# Nanobody variants against an Ig-like domain (Group 2) from Fontimonas thermophila

Target, an Ig-like domain (Group 2) from Fontimonas thermophila: MSRWRLEVPTRIFDFTDAEILGLRVTPERSELFYPDTLQLQAFGWFEDGYERPVRRDVTWTSLDADLVSVATAGSEIGKVTPQGAEGLATVRATARNTEGELKADADIRVYRP

Starting nanobody (both chains numbered sequentially): DVQLVESGGGVVQPGGSLRLSCVASGYTSSILITGWYRQAPGKEREKVAHIRRSGSIKYADSAKGRFTISRDESKNTVYLQMNSLRPEDTAAYYCRAIAAPPFKVYWGQGTLVTVSS

All structures and effects on binding were computed, not measured.

## Trial 1: R52L/S54Q

R52L/S54Q was expected to improve binding. In the binder's CDR2, Arg52 had formed salt bridges with target Glu19, Glu47 and Glu99; Leu52 kept only the packing against Glu19 and Glu99. Gln54 replaced serine's hydrogen bond to Glu99 with packing and a backbone hydrogen bond. The pose shifted, and binder Lys47 and His50 engaged target Glu47, perhaps compensating for the arginine. This variant became the parent, the design on which further changes were made.

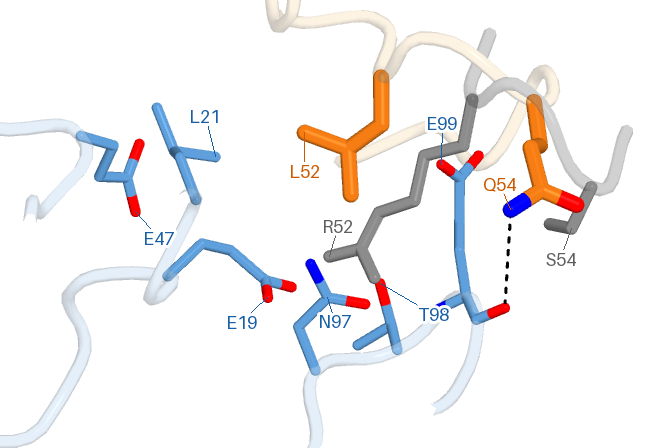
R52L/S54Q near target Glu19, Glu47 and Glu99, with old side chains in gray, new ones in orange and target residues in blue. In every panel, a dashed line is a polar contact in that particular model; a bond that most other predictions lack is treated as absent in the text.

## Trial 2: G55L/S56G

Predicted binding with G55L/S56G worsened sharply. Both CDR2 residues had made backbone hydrogen bonds to target Glu99, and Ser56 had added a side-chain bond. The variant could not be placed reliably on the target. Moving the glycine may have distorted the turn, since glycine adopts backbone angles that leucine disfavors.

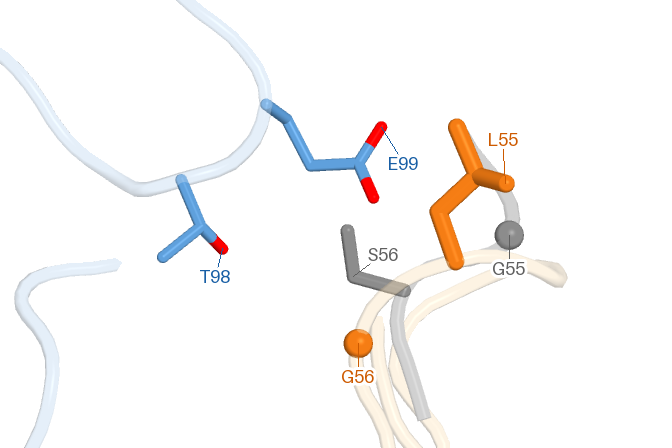
G55L/S56G beside target Thr98 and Glu99.

## Trial 3: I33W/L52H

Modeling suggested that, upon I33W/L52H, the binder lost affinity for the target. In CDR1, Trp33 kept isoleucine's contact with target Leu21, reached Phe15 and hydrogen-bonded to Glu47, while His52 added a bond to Glu19. However, the binder moved, breaking the bonds from its His50 to target Glu47 and its Gln54 to target Glu99. The new contacts apparently did not repay these losses.

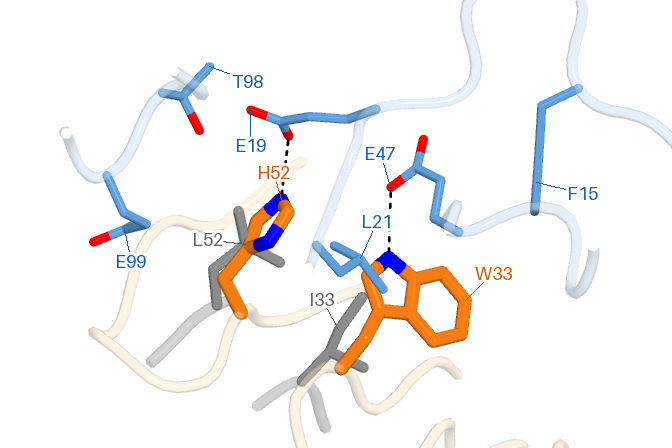
I33W/L52H with target Phe15, Glu19, Leu21 and Glu47.

## Trial 4: L32I/S56Y

Computed against the parent, L32I/S56Y was strongly negative for binding. CDR1 Ile32 lay against target Leu21, as leucine had. Tyr56 contacted target Thr98 and Glu99 and kept the backbone bond, but lost serine's side-chain bond to Glu99. That loss and the accompanying shift in pose were plausible causes.

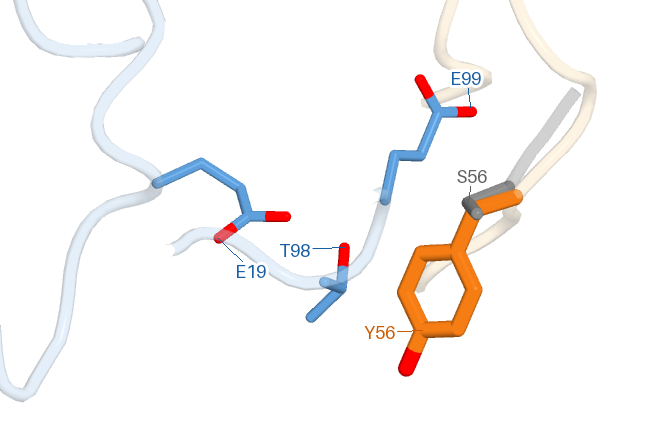
S56Y with target Glu19, Thr98 and Glu99.

## Trial 5: S29F/L32K/A100I

S29F/L32K/A100I was expected to strengthen binding. CDR3 Ala100 had no steady contact in the parent, whereas Ile100 rested on the target's strand residues Leu21 and Trp45. In CDR1, position 29 made no lasting contact before or after, and Lys32 only grazed Leu21, where leucine had packed. Added hydrophobic burial at position 100 was the likeliest explanation, although it was not tested alone. All three changes were carried forward.

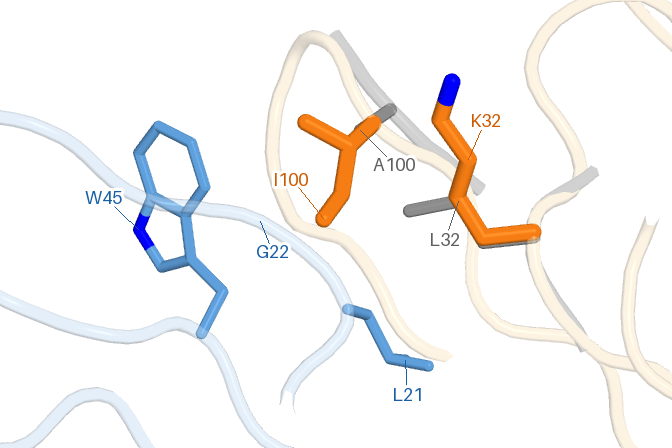
L32K and A100I near target Leu21, Gly22 and Trp45.

## Trial 6: L52F/S56V/I100L

Binding with L52F/S56V/I100L was predicted to be much weaker. Phe52 extended leucine's contacts to target Leu21, but Val56 lost serine's hydrogen bonds to Glu99, and Leu100 held Trp45 without Leu21. In the altered pose, binder Gly55 also released target Glu99. A new salt bridge from binder Lys58 to target Glu19 did not appear to compensate.

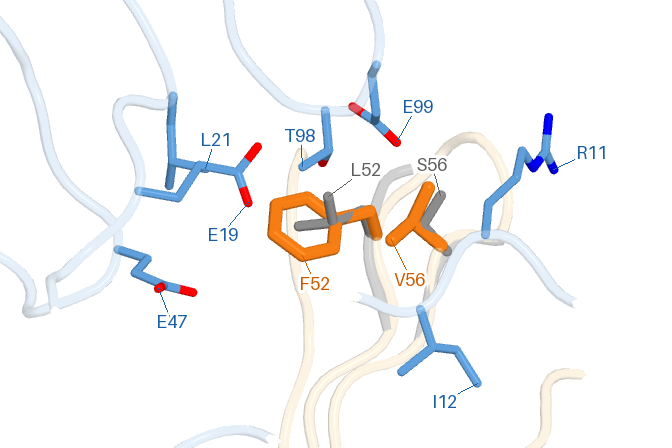
L52F/S56V near target Glu19, Leu21 and Glu99, with the parent overlaid on the new pose.

## Trial 7: L52F/S56V

Upon L52F/S56V, modeling suggested a large loss of affinity. Phe52 again reached target Leu21, and Val56 touched Glu99 without hydrogen bonding. Binder Ile33 lost its contact with target Glu47, as in trial 6. Because Ile100 was retained here, the CDR2 pair alone was enough to produce a large predicted loss.

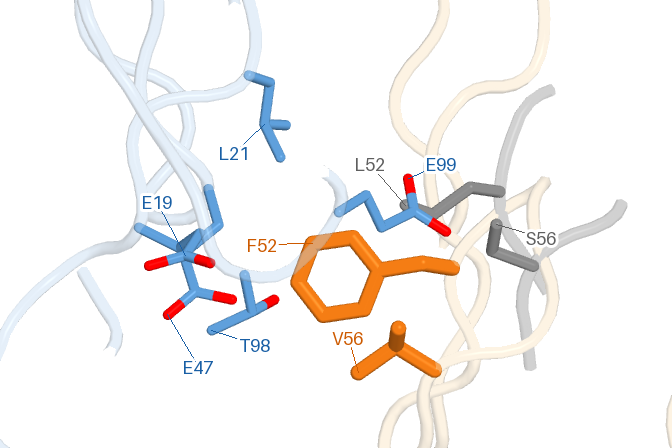
L52F/S56V with target Glu19, Leu21, Glu47 and Glu99.

## Trial 8: L52F/R53W

Relative to the parent, the computed effect of L52F/R53W on binding was strongly negative. Trp53, like arginine, only brushed target Glu99. Phe52 spread onto target Leu21 and Thr98, and the pose again shifted, separating binder Ile33 from target Glu47. This recurrence with Ser56 intact suggested that the ring at position 52 was too bulky for the parent's pose.

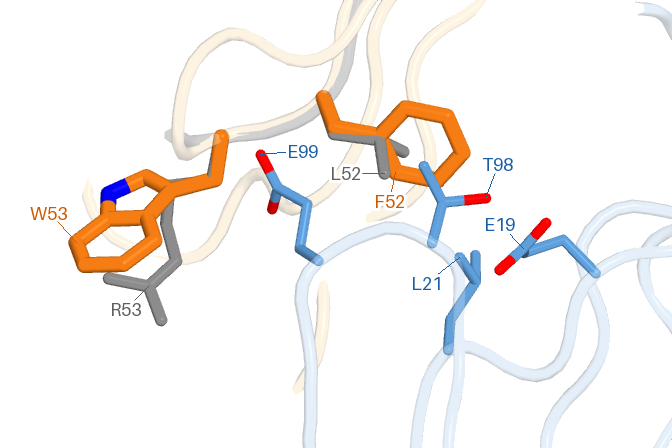
L52F/R53W near target Glu19, Leu21, Thr98 and Glu99, with the parent overlaid on the new pose.

## Trial 9: G55N/F103Y

G55N/F103Y was expected to weaken binding severely. Gly55 had bonded through its backbone to target Glu99, and CDR3 Phe103 had lain across target Trp45, Gly49 and Tyr50. No dependable complex emerged. Either a side chain in the CDR2 turn or a hydroxyl on the packed ring could have been responsible.

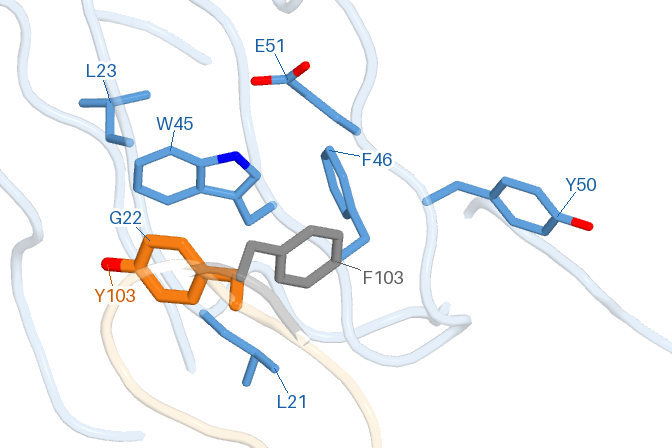
F103Y laid onto the parent's pose, near target Trp45, Phe46, Tyr50 and Glu51.

## Trial 10: H50F/F103L

Modeled binding with H50F/F103L fell steeply. In CDR2, His50 had hydrogen-bonded to target Glu47; phenylalanine, which has no polar side-chain atom, made no stable contact. Leu103 kept target Trp45 and Gly49 but no longer reached Tyr50. Both losses may have contributed.

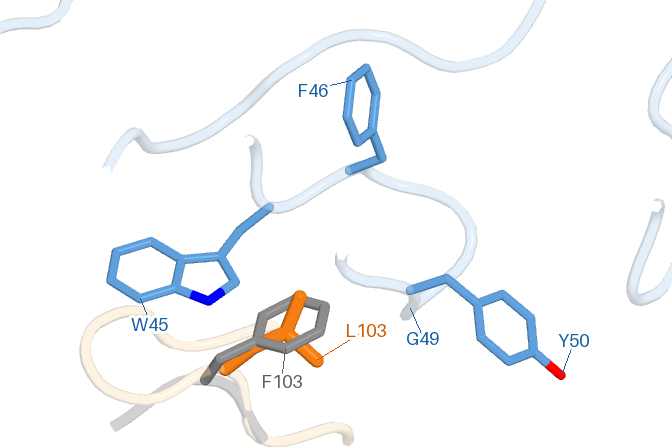
F103L near target Trp45, Gly49 and Tyr50, with the parent overlaid on the new pose.

## Trial 11: H50Y/I98W

Modeling indicated that H50Y/I98W cost the binder much of its affinity. His50 had bonded to target Glu47, and CDR3 Ile98 had sat against target Leu21 and Glu47. The variant had no well-defined pose, possibly because the larger rings crowded the space around Glu47.

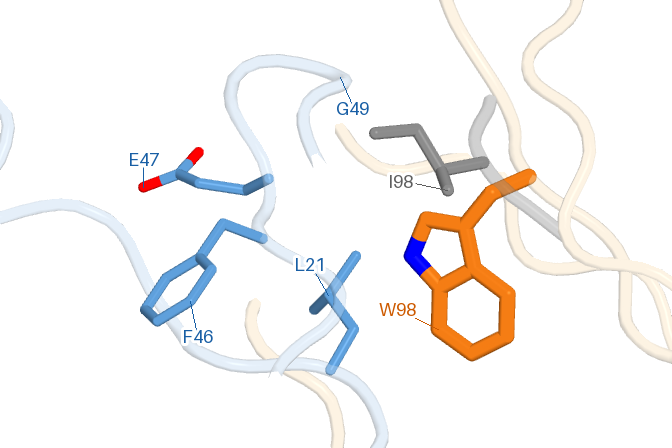
I98W laid onto the parent's pose, near target Leu21, Phe46 and Glu47.

## Trial 12: I33Q/R53G

The computed comparison of I33Q/R53G with the parent was negative for binding. Gln33 stayed on target Leu21 and exchanged isoleucine's packing against Glu47 for a hydrogen bond. Gly53 gained a backbone bond to target Glu99, which arginine had only skimmed. The pose shifted, but the contacts did not explain the decline.

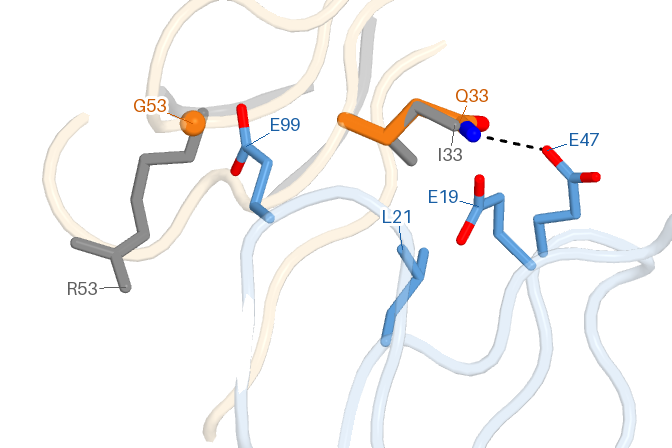
I33Q/R53G with target Leu21, Glu47 and Glu99.

## Trial 13: Q54S/S56T

Q54S/S56T was expected to weaken binding. Ser54 preserved glutamine's contacts with target Glu99 and added a hydrogen bond, but Thr56 lost the hold that serine had on that residue. The bonds from binder Gly55 to target Glu99 and binder His50 to target Glu47 also disappeared. A hydroxyl at position 56 seemed insufficient, perhaps because threonine's branch fitted poorly.

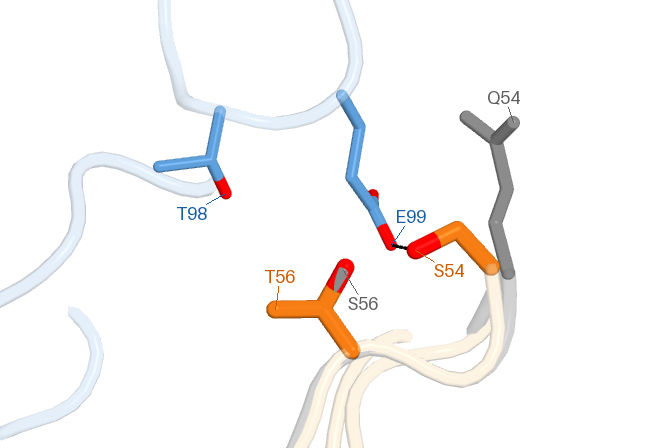
Q54S/S56T near target Thr98 and Glu99, with the parent overlaid on the new pose.

## Trial 14: L52E/I100Y/V105N

Predicted binding with L52E/I100Y/V105N deteriorated greatly. In the parent, Leu52 lay against target Glu19 and Glu99, Ile100 against Leu21 and Trp45, and CDR3 Val105 at the margin of Gly49. The variant's position on the target was unresolved. Repulsion of Glu52 by the target's glutamates was a plausible cause, as was the bulk of Tyr100.

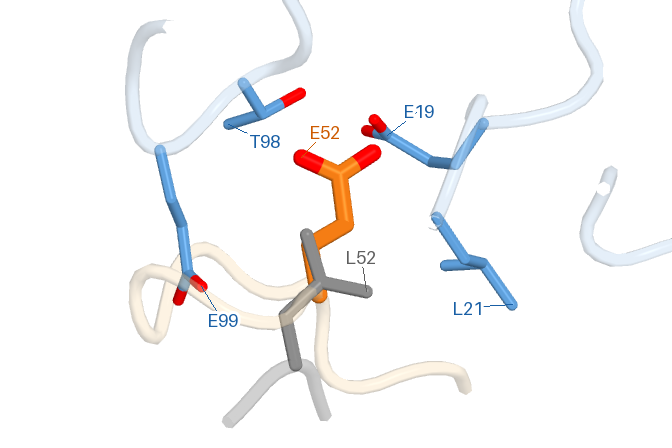
L52E laid onto the parent's pose, near target Glu19 and Glu99.

## Trial 15: I33P/R53S/S56Q

Modeling suggested that, upon I33P/R53S/S56Q, the binder's affinity dropped sharply. The changes replaced Ile33, which contacted target Leu21 and Glu47; Arg53, at the fringe of target Glu99; and Ser56, which hydrogen-bonded to Glu99. No credible pose was obtained. Proline may have disturbed the CDR1 backbone, and glutamine may have been too long to substitute for serine.

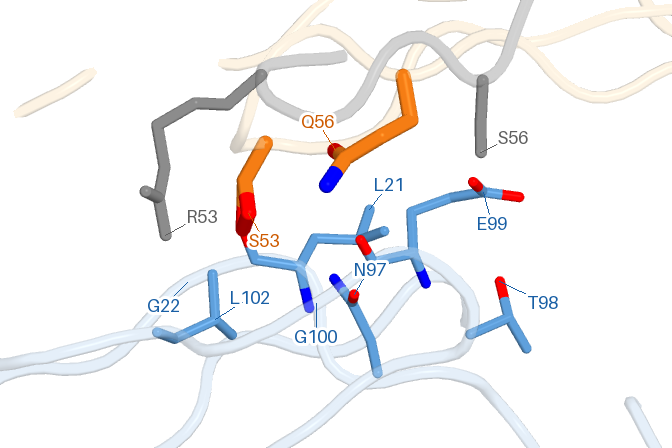
R53S and S56Q near target Asn97, Thr98 and Glu99.

## Trial 16: I100V/F103G

Computed against the parent, I100V/F103G was highly unfavorable for binding. Val100 retained isoleucine's partners, target Leu21 and Trp45. Gly103, by contrast, lost target Gly49 and Tyr50 and scarcely reached Trp45, and the binder shifted. Removal of the aromatic ring was probably the main cost.

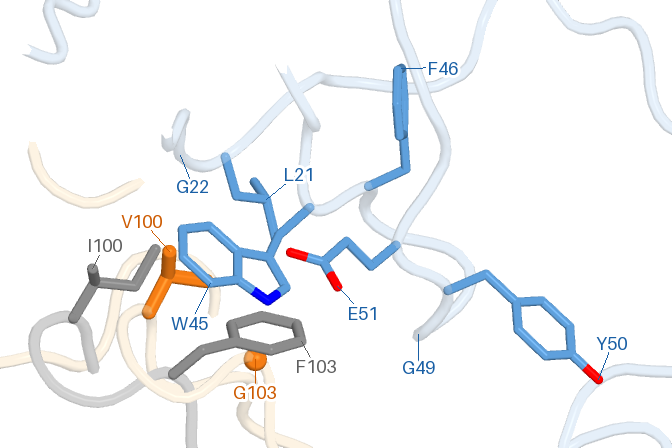
I100V/F103G with target Leu21, Trp45, Gly49 and Tyr50.

## Trial 17: G55Y/F103Y

G55Y/F103Y was expected to impair binding heavily. As in trial 9, altering both Gly55, beside target Glu99, and Phe103, on the surface around target Trp45, left no reliable complex. Every replacement of Gly55 had this result, suggesting that the turn needed glycine. Tyr103 was never tested without such a replacement, so its own effect remained unknown.

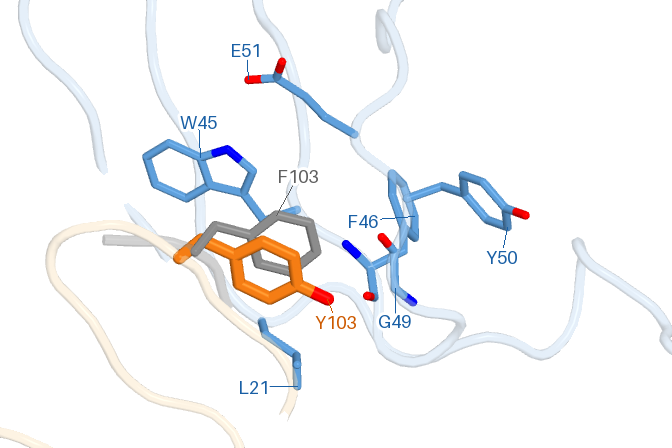
F103Y laid onto the parent's pose, near target Trp45, Gly49 and Tyr50.

## Trial 18: Q54N/I100F

Binding with Q54N/I100F was predicted to worsen greatly. Gln54 had contacted target Glu99, and Ile100 had fitted against target Leu21 and Trp45. The variant could not be positioned with confidence. Together with trial 14, this hinted that an aromatic ring was too large at position 100, although the shorter Asn54 may have contributed.

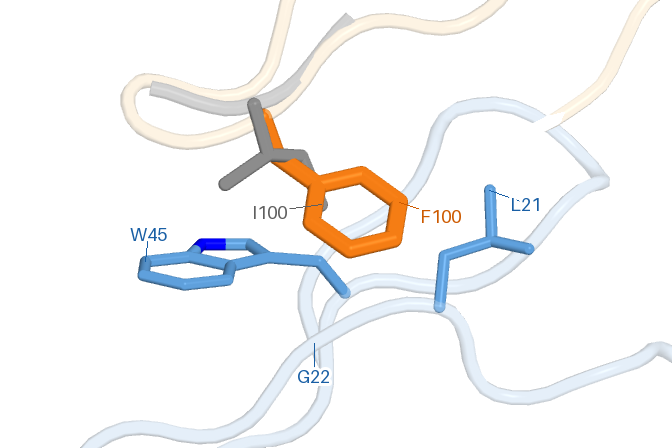
I100F laid onto the parent's pose, near target Leu21, Gly22 and Trp45.

## Trial 19: R53S/I98V

Modeling suggested that, upon R53S/I98V, the binder gained affinity for the target. Ser53 remained marginal to target Glu99, and Val98 kept isoleucine's contacts with target Leu21 and Glu47. The pose shifted, bringing binder framework residues Tyr37 and Arg45 onto target Ile12, and CDR3 Arg96 onto target Phe13. The smaller side chains may have let the binder settle closer, though neither was tested alone. Both changes were kept.

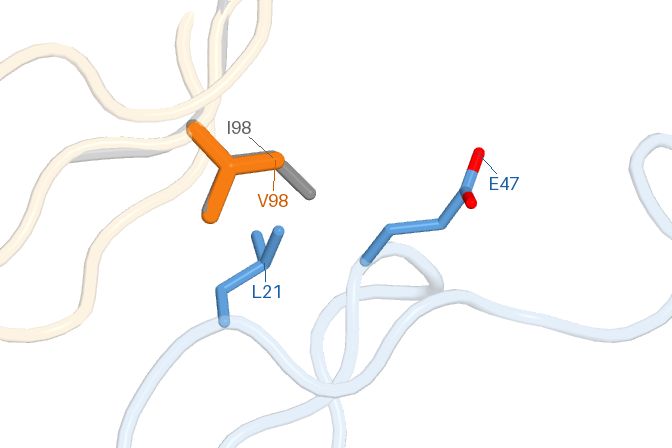
I98V near target Leu21 and Glu47, with the parent overlaid on the new pose.

## Final design

The best design, from trial 19, carried S29F/L32K/R52L/R53S/S54Q/I98V/A100I. Its interface was modeled with confidence, and its predicted binding was far better than that of the starting nanobody.

Final sequence: DVQLVESGGGVVQPGGSLRLSCVASGYTFSIKITGWYRQAPGKEREKVAHILSQGSIKYADSAKGRFTISRDESKNTVYLQMNSLRPEDTAAYYCRAVAIPPFKVYWGQGTLVTVSS

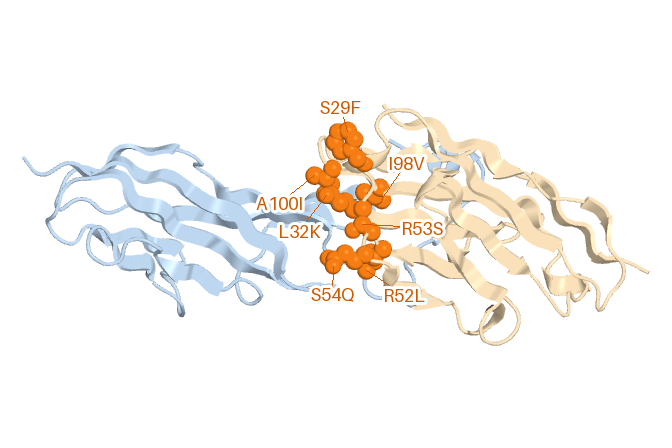
The final complex, with the target in pale blue, the binder in pale orange and side chains differing from the start as orange spheres.

## What the predictions favored

On the target's strands around Leu21 and Trp45, the predictions favored closely fitting hydrophobic side chains: binder Ile33, Val98 and Ile100, with Phe103 extending over target Gly49 and Tyr50. Variants with aromatic residues at binder positions 33, 98 or 100, or smaller residues at 103, all fared worse.

At the target's Glu99 loop, they favored a compact CDR2, with Leu52 for packing and Gln54, Gly55 and Ser56 for hydrogen bonds. Every variant that replaced Gly55 or Ser56 lost predicted affinity, as did those with a ring or an acid at position 52. Position 53 was peripheral and accepted serine.

Target Glu47 was met by polar partners, with binder Lys47 forming a salt bridge and Arg96 bonding to its backbone. Binder His50 was best left in place, although its bond to Glu47 was not evident in the final model. The binder's framework completed the interface, with Glu44 paired to target Arg11 and Tyr37, Arg45 and Trp107 against target Ile12; these residues were never varied.

Because all changes were tested in combination, these preferences remained inferences. Overall, the predictions favored modestly sized side chains that preserved the bonds to target Glu99 over bulky ones that added local contacts but displaced the binder.